User: What is the target, and where does the binder sit?

Advisor: The target is translation machinery-associated protein 22 from a flowering plant, possibly just one domain. The site combines an acidic helical face with a largely hydrophobic patch on the strands and nearby loop.

User: Here are the sequences.

Target: MHVARQEVVIEKVVRNKRKSITIIKGMELFGIKLSDASKKLGKKFATGASVVKGPTEKEQIDVQGDIAYDIVEFITETWPDVPETAIYFIEDGRKVPAA

Starting minibinder: PPSPEAQRVIRRLRDMARHDRQFMERLRRDLREEGIDPGSEEGRARRRAKLERRVRLPRTVVTALAADLSPADQEAVFRVFRRQAAALLAAAEQ

The two are predicted to dock like this:
């Protein structure tokens, strides 16, 4: 029996030259309801946030805008069970620790 | 001049800093919603604490991205980081 590693992974994806989204994966591994998290993110950053299915059919949160680095502190303050050491960015295709 | 690899890391640092003004505006708005004047002693202390935490993230990311660069390229990258961090923290005093 294998247990998935509890991590939150954040990636900026450019949709076109002027627009990007911030993708957040793994919050459900900490028992967080993604619909609740997306609402809080949208309110905090005054932007669109929604739960969508990603390419692997696992749910993720898409937040409009390039706010990946602003989100880390919000997550750890809002959901204290998510430690900074569990949060990573994808930079140039590589997983990079946030802390 | 820095290598192409170092230039990519420097460009990433500049991208991170691009949103500093919006972050500072949001921070001031949050304080006002709490009833705290951002220019007061308490407001400045609160803003400085938040900005000090914000500086930690680019340092961690840059350290990871620069790990395989030459010492000269690492110095070029961290020089940009230090300049950006100093500018951000100076804004907390306004």
């Amino acid at each position: 029996m294998h247990v998935a590693r509890q991590e939150v992974v954040i990636e900026k994806v450019v949709r076109n030259k002027r627009k990007s989204i911030t993708i957040i994966k793994g919050m459900e591994l900490f028992g967080i309801k993604l619909s609740d998290a997306s609402k809080k993110l949208g309110k905090k950053f005054a932007t669109g946030a929604s739960v969508v299915k990603g390419p692997t059919e696992k749910e993720q949160i898409d937040v409009q805008g390039d706010i990946a680095y602003d989100i880390v502190e919000f997550i750890t303050e809002t959901w204290p069970d998510v430690p900074e050491t569990a949060i990573y960015f994808i930079e140039d295709g590589r997983k990079v620790p946030a802390a | 001049p820095p290598s192409p690899e170092a230039q990519r890391v420097i460009r990433r640092l500049r991208d991170m800093a691009r949103h500093d003004r919006q972050f500072m505006e949001r921070l001031r708005r949050d304080l006002r919603e709490e009833g705290i004047d951002p220019g007061s002693e308490e407001g400045r202390a609160r803003r400085r604490a938040k900005l000090e935490r914000r500086v930690r993230l680019p340092r961690t990311v840059v350290t990871a991205l620069a790990a395989d660069l030459s010492p000269a390229d690492q110095e070029a990258v961290f020089r940009v980081f230090r300049r950006q961090a100093a500018a951000l923290l100076a804004a907390a005093e306004q």

How does it engage?

Advisor: All structures and outcomes here are computed predictions, never laboratory measurements. Binder helix 1 runs past the target's Lys12, Lys44, Asp66 and Tyr69. Helix 2 offers positive charges to target Asp70, Glu73, Glu77 and Glu84, and nonpolar side chains to Phe89 and Val96. Each variant mutates the best binder so far, the incumbent, and is compared with it.

User: What about Arg56 to Leu with Leu65 to Met, in helix 2?

Advisor: The ranking is essentially unchanged, so the incumbent stays. Leu56 gives up the salt bridge to target Glu84, and residue 65 only grazes the target either way. That bridge may be dispensable.

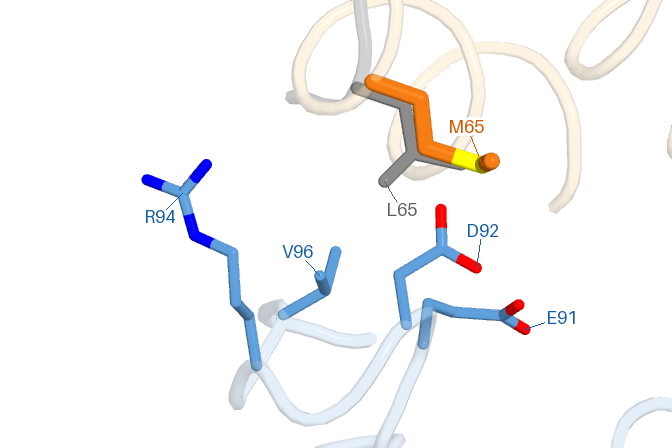
Leu65 to Met near target Glu91, Asp92, Arg94 and Val96, with the old side chain gray, the new orange and target residues blue. Each close-up shows one of several predicted models, with close polar atoms joined by dashes; a bond that most other predictions lack is treated as absent in the text.

User: Asp30 to Ser in helix 1, with Lys50 to Val in helix 2?

Advisor: Predicted affinity is far lower. Asp30 paired with target Lys44, and Lys50 with Glu73 and Glu77. The variant cannot be placed reliably, plausibly because neutral side chains cannot replace those salt bridges.

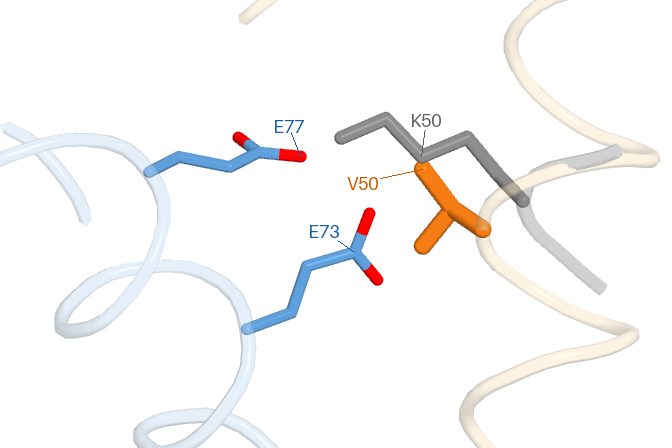
Lys50 to Val, with target Glu73 and Glu77.

User: Leu57 to Ile and Val61 to Met, in helix 2?

Advisor: This pair ranks better and becomes the incumbent. Ile57 trades target Ala98 for Val72, while Met61 trades Val96 for Tyr69, and both still touch Phe89. Their shapes may fit the hydrophobic patch better, though neither can be credited alone.

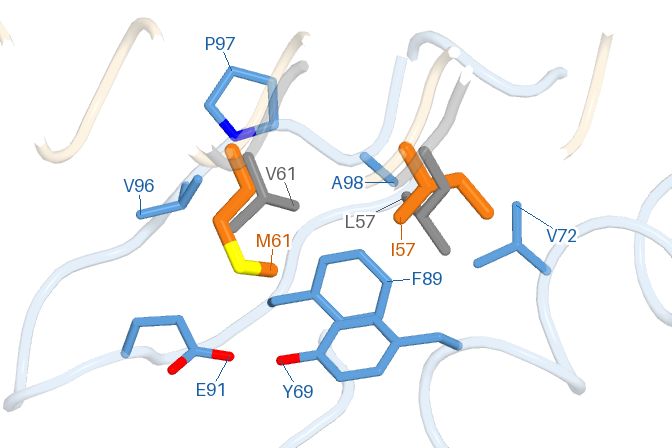
Val61 to Met and Leu57 to Ile, around target Tyr69, Val72 and Phe89.

User: Arg26 to Ile, Asp30 to Ser and Arg56 to Lys?

Advisor: That is a large predicted loss. Ile26 still rests against target Phe45 but cannot pair with Asp70, and Ser30 reduces the Lys44 salt bridge to a hydrogen bond. Residue 56 had little contact to lose, so helix 1's missing charges are the likelier cause.

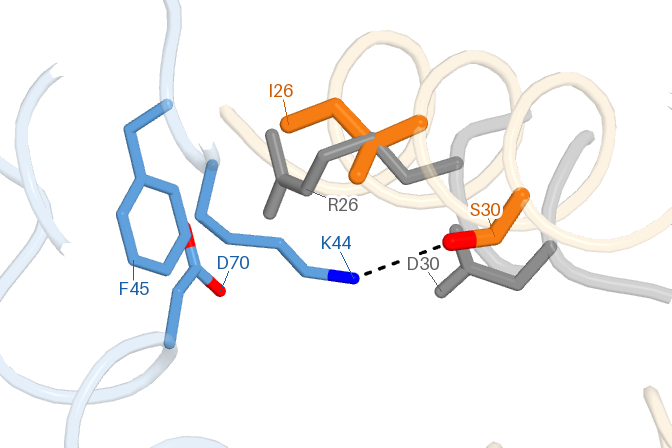
Arg26 to Ile and Asp30 to Ser, with target Lys44, Phe45 and Asp70.

User: Lys50 to Asn, with Met61 to Val?

Advisor: It comes out behind in the prediction. Asn50 loses hold of target Glu73 and Glu77, whereas Val61 keeps methionine's partners and adds Val96. The contacts point toward the lost charge.

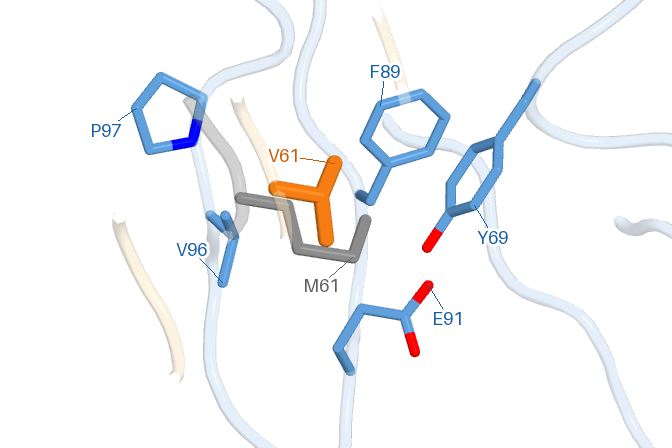
Met61 to Val, among target Tyr69, Phe89, Glu91 and Val96.

User: Arg12 to Ile in helix 1, and Pro58 to Arg in helix 2?

Advisor: This is expected to be a much stronger binder, and it takes over as incumbent. Binder Arg12 bonded to target Tyr69 and Glu91 but sat near the target's positive Lys12. Ile12 simply leans on Glu91, and binder Arg8 now pairs with target Asp92. Residue 58 has no lasting contact either way. Relieved repulsion may help, as may removing a helix-straining proline.

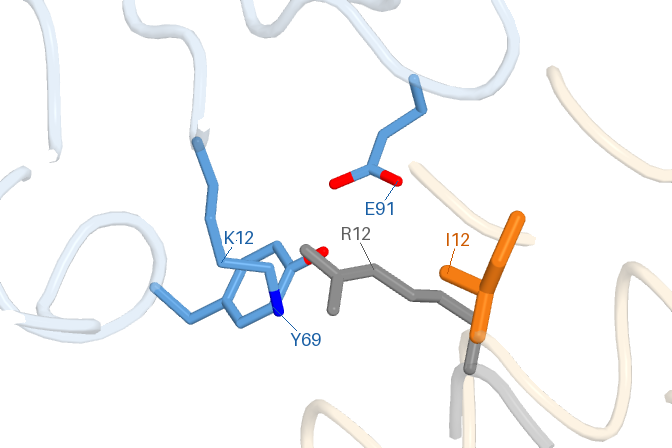
Arg12 to Ile, with target Lys12, Tyr69 and Glu91.

User: Ile57 to Lys, Met61 to Ser and Ala64 to Glu?

Advisor: The variant ranks far worse, with no trustworthy binding arrangement. The original residues covered target Val72, Tyr69, Phe89, Val96, Pro97 and Ala98, a surface that charged or small polar groups probably suit poorly.

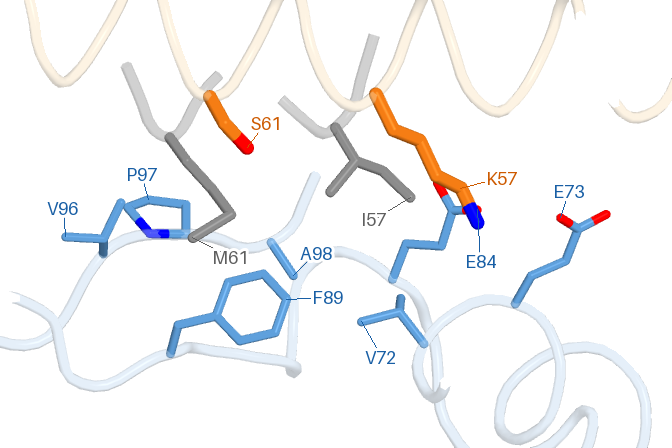
Ile57 to Lys and Met61 to Ser, near target Val72, Phe89 and Val96.

User: Lys50 to His, with Met61 to Ile?

Advisor: Predicted affinity drops sharply. His50 hydrogen-bonds to target Glu73, but the Glu77 salt bridge disappears. Ile61 keeps methionine's partners. Histidine's mostly neutral ring or isoleucine's branching could be responsible.

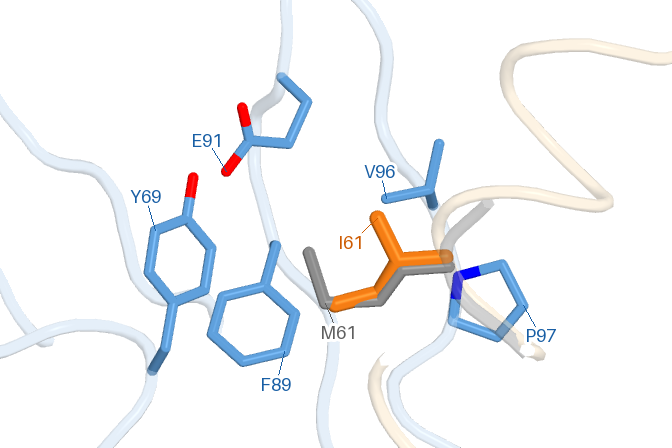
Met61 to Ile, beside target Tyr69, Phe89 and Val96.

User: Asp15 to Ser and His19 to Lys in helix 1, plus Arg53 to Tyr in helix 2?

Advisor: The prediction puts it far behind. Ser15 forfeits the salt bridge to target Lys12, and Lys19 loses the hydrogen bond to Asp66. Tyr53 hydrogen-bonds to Glu84 but cannot reproduce arginine's bridges to Glu77 and Glu84. Weaker charge pairing is a plausible explanation.

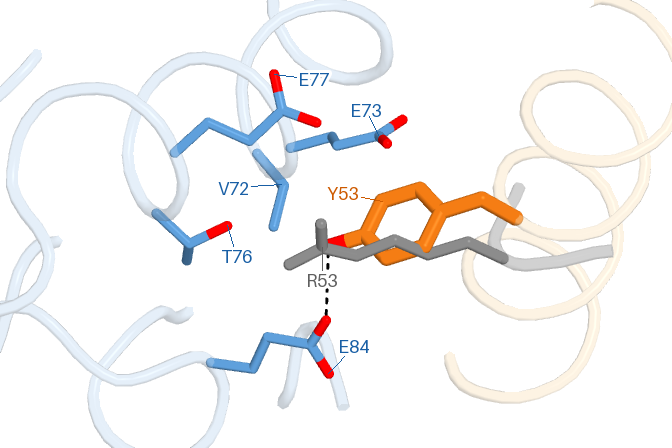
Arg53 to Tyr, with target Glu73, Thr76, Glu77 and Glu84.

User: Phe23 to Arg, Asp30 to Glu and Met61 to Tyr?

Advisor: It ranks much worse. Arg23 leaves target Glu73 to pair with Asp70, while binder Arg54 loses its own Asp70 bridge, suggesting competition. Glu30 still pairs with target Lys44. Tyr61 adds a hydrogen bond to Glu91, though its ring may be too bulky.

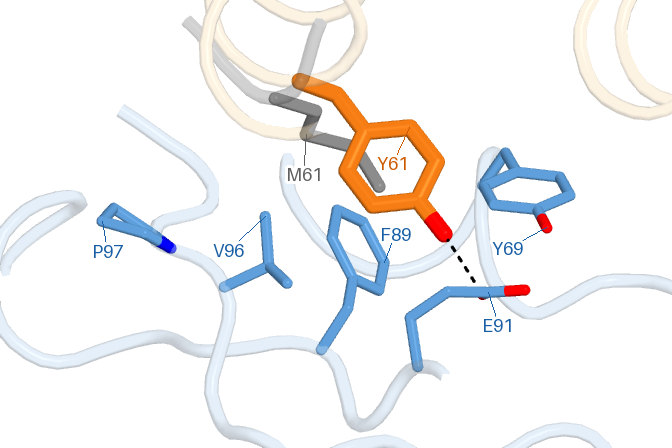
Met61 to Tyr, among target Tyr69, Phe89, Glu91 and Val96.

User: Met16 to His, Ile57 to Leu and Met61 to Tyr?

Advisor: A much weaker binder is predicted. His16 still meets target Tyr69, but Tyr61 leaves it and bonds to Glu91. Leu57 shifts from Val72 and Ala98 to Glu73 and Ala99. The hydrophobic fit seems disturbed.

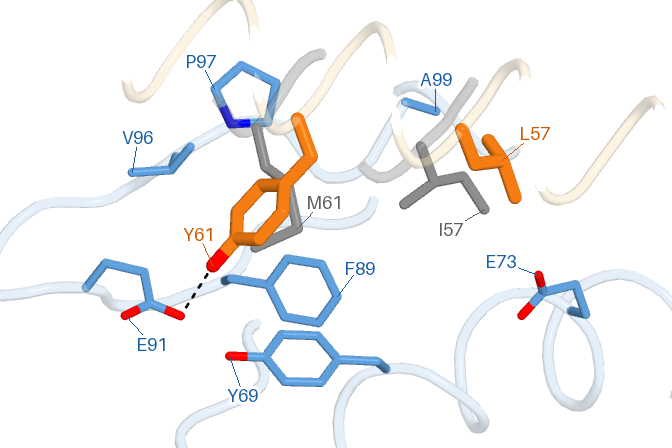
Met61 to Tyr and Ile57 to Leu, around target Tyr69, Glu73, Phe89 and Glu91.

User: Asp30 to Trp, with Thr60 to Ile?

Advisor: Predicted affinity is much lower. Trp30 lies against target Lys44 and Phe45 and bonds to the Lys44 backbone, but the salt bridge is gone. In helix 2, Ile60 keeps target Pro97 and Ala99 while losing Ala98. Added bulk apparently does not compensate.

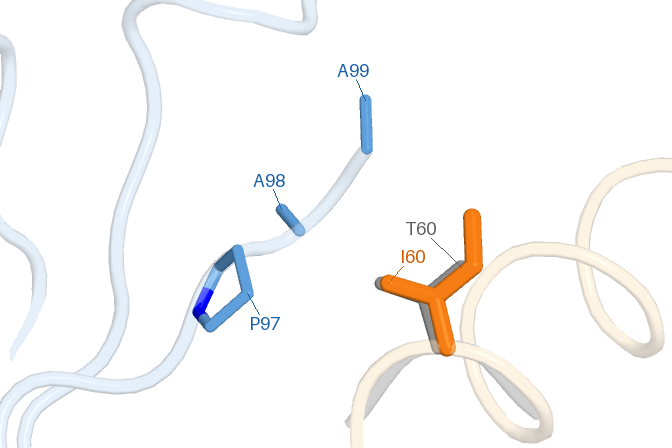
Thr60 to Ile, with target Pro97, Ala98 and Ala99.

User: Met61 to Ile, with Leu65 to Phe?

Advisor: The predicted loss is large. Ile61 slips off target Val96. Phe65 spreads across Glu91, Asp92, Arg94 and Val96 but loses a backbone hydrogen bond to Arg94. An aromatic ring may suit those charged neighbors poorly.

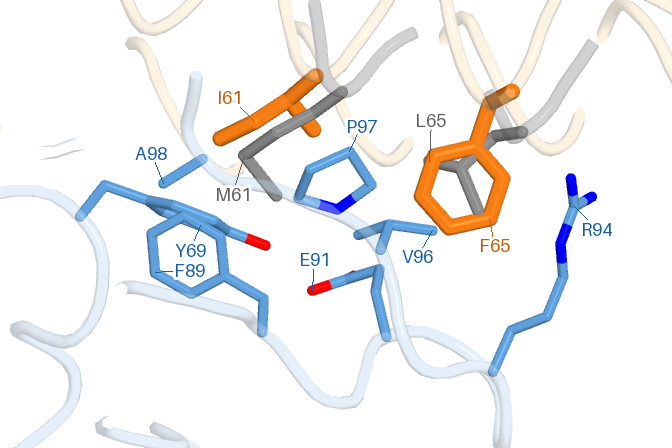
Met61 to Ile and Leu65 to Phe, near target Phe89, Glu91, Arg94 and Val96.

User: His19 to Arg, Arg54 to Lys and Gln74 to Arg?

Advisor: A predicted gain makes this the incumbent. Lys54 keeps the salt bridge to target Asp70 and adds a hydrogen bond to Tyr69's backbone. Arg19 stays against Asp66 without histidine's hydrogen bond, and residue 74, in helix 3, stays clear of the target. The new bond and extra positive charge could both contribute.

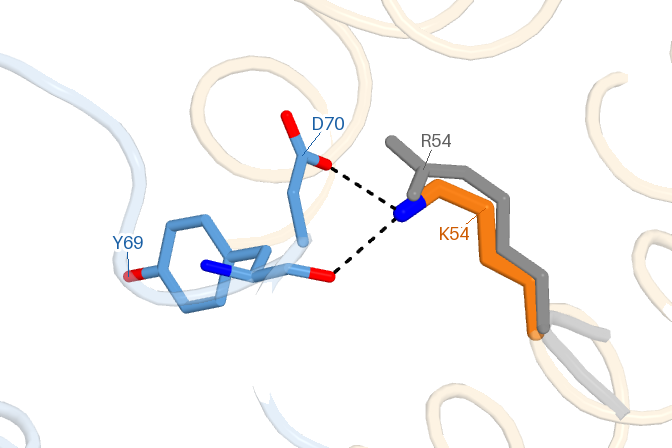
Arg54 to Lys, with target Tyr69 and Asp70.

User: Arg18 to Glu, with Leu65 to Met?

Advisor: It falls far behind in the prediction. Arg18, in helix 1, paired with target Asp66, whereas Glu18 makes no lasting contact. Met65 keeps Val96 and adds Glu91. The charge reversal is the likelier cause.

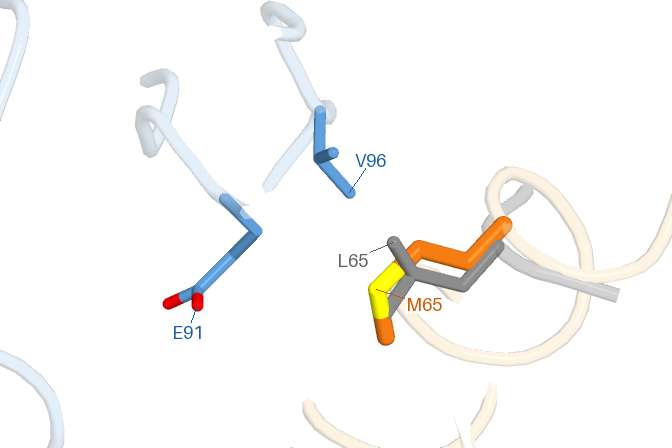
Leu65 to Met, with target Glu91 and Val96.

User: Asp15 to Glu, with Lys50 to Leu?

Advisor: This ranks far worse. Both positions disengage, losing salt bridges to target Lys12, Glu73 and Glu77. Glu15 keeps its charge, so side-chain length may matter there.

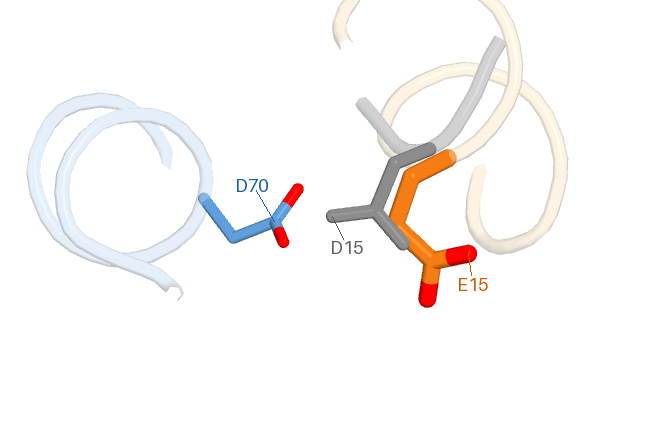
Asp15 to Glu, with target Asp70 and the old binder overlaid on the new pose.

User: Which design ranks best overall?

Advisor: The incumbent, far ahead of the start in the prediction, carries Arg12 to Ile, His19 to Arg, Arg54 to Lys, Leu57 to Ile, Pro58 to Arg, Val61 to Met and Gln74 to Arg.

Final sequence: PPSPEAQRVIRILRDMARRDRQFMERLRRDLREEGIDPGSEEGRARRRAKLERKVRIRRTMVTALAADLSPADREAVFRVFRRQAAALLAAAEQ

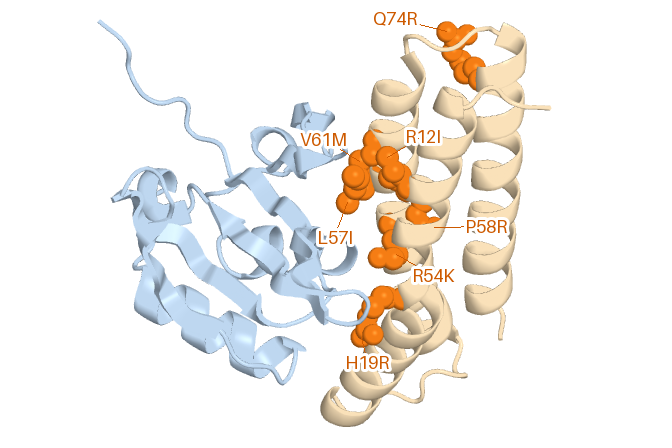
The final complex, with the target pale blue, the binder pale orange and changed side chains as orange spheres.

User: What does this target want from a binder?

Advisor: The predictions favor positive binder residues at 18, 26, 50, 53 and 54, facing target Asp66, Asp70, Glu73, Glu77 and Glu84, and aspartates at 15 and 30, facing target Lys12 and Lys44. They also favor medium-sized nonpolar residues: binder Ile12 against target Glu91, Ile57 against Val72, and Met61 against Tyr69, Phe89 and Val96.

They disfavor removing binder Lys50's charge, reversing Arg18's, making the hydrophobic contacts polar, and putting aromatic rings at 61 or 65. Because the mutations came in combination, each single-position preference remains an inference.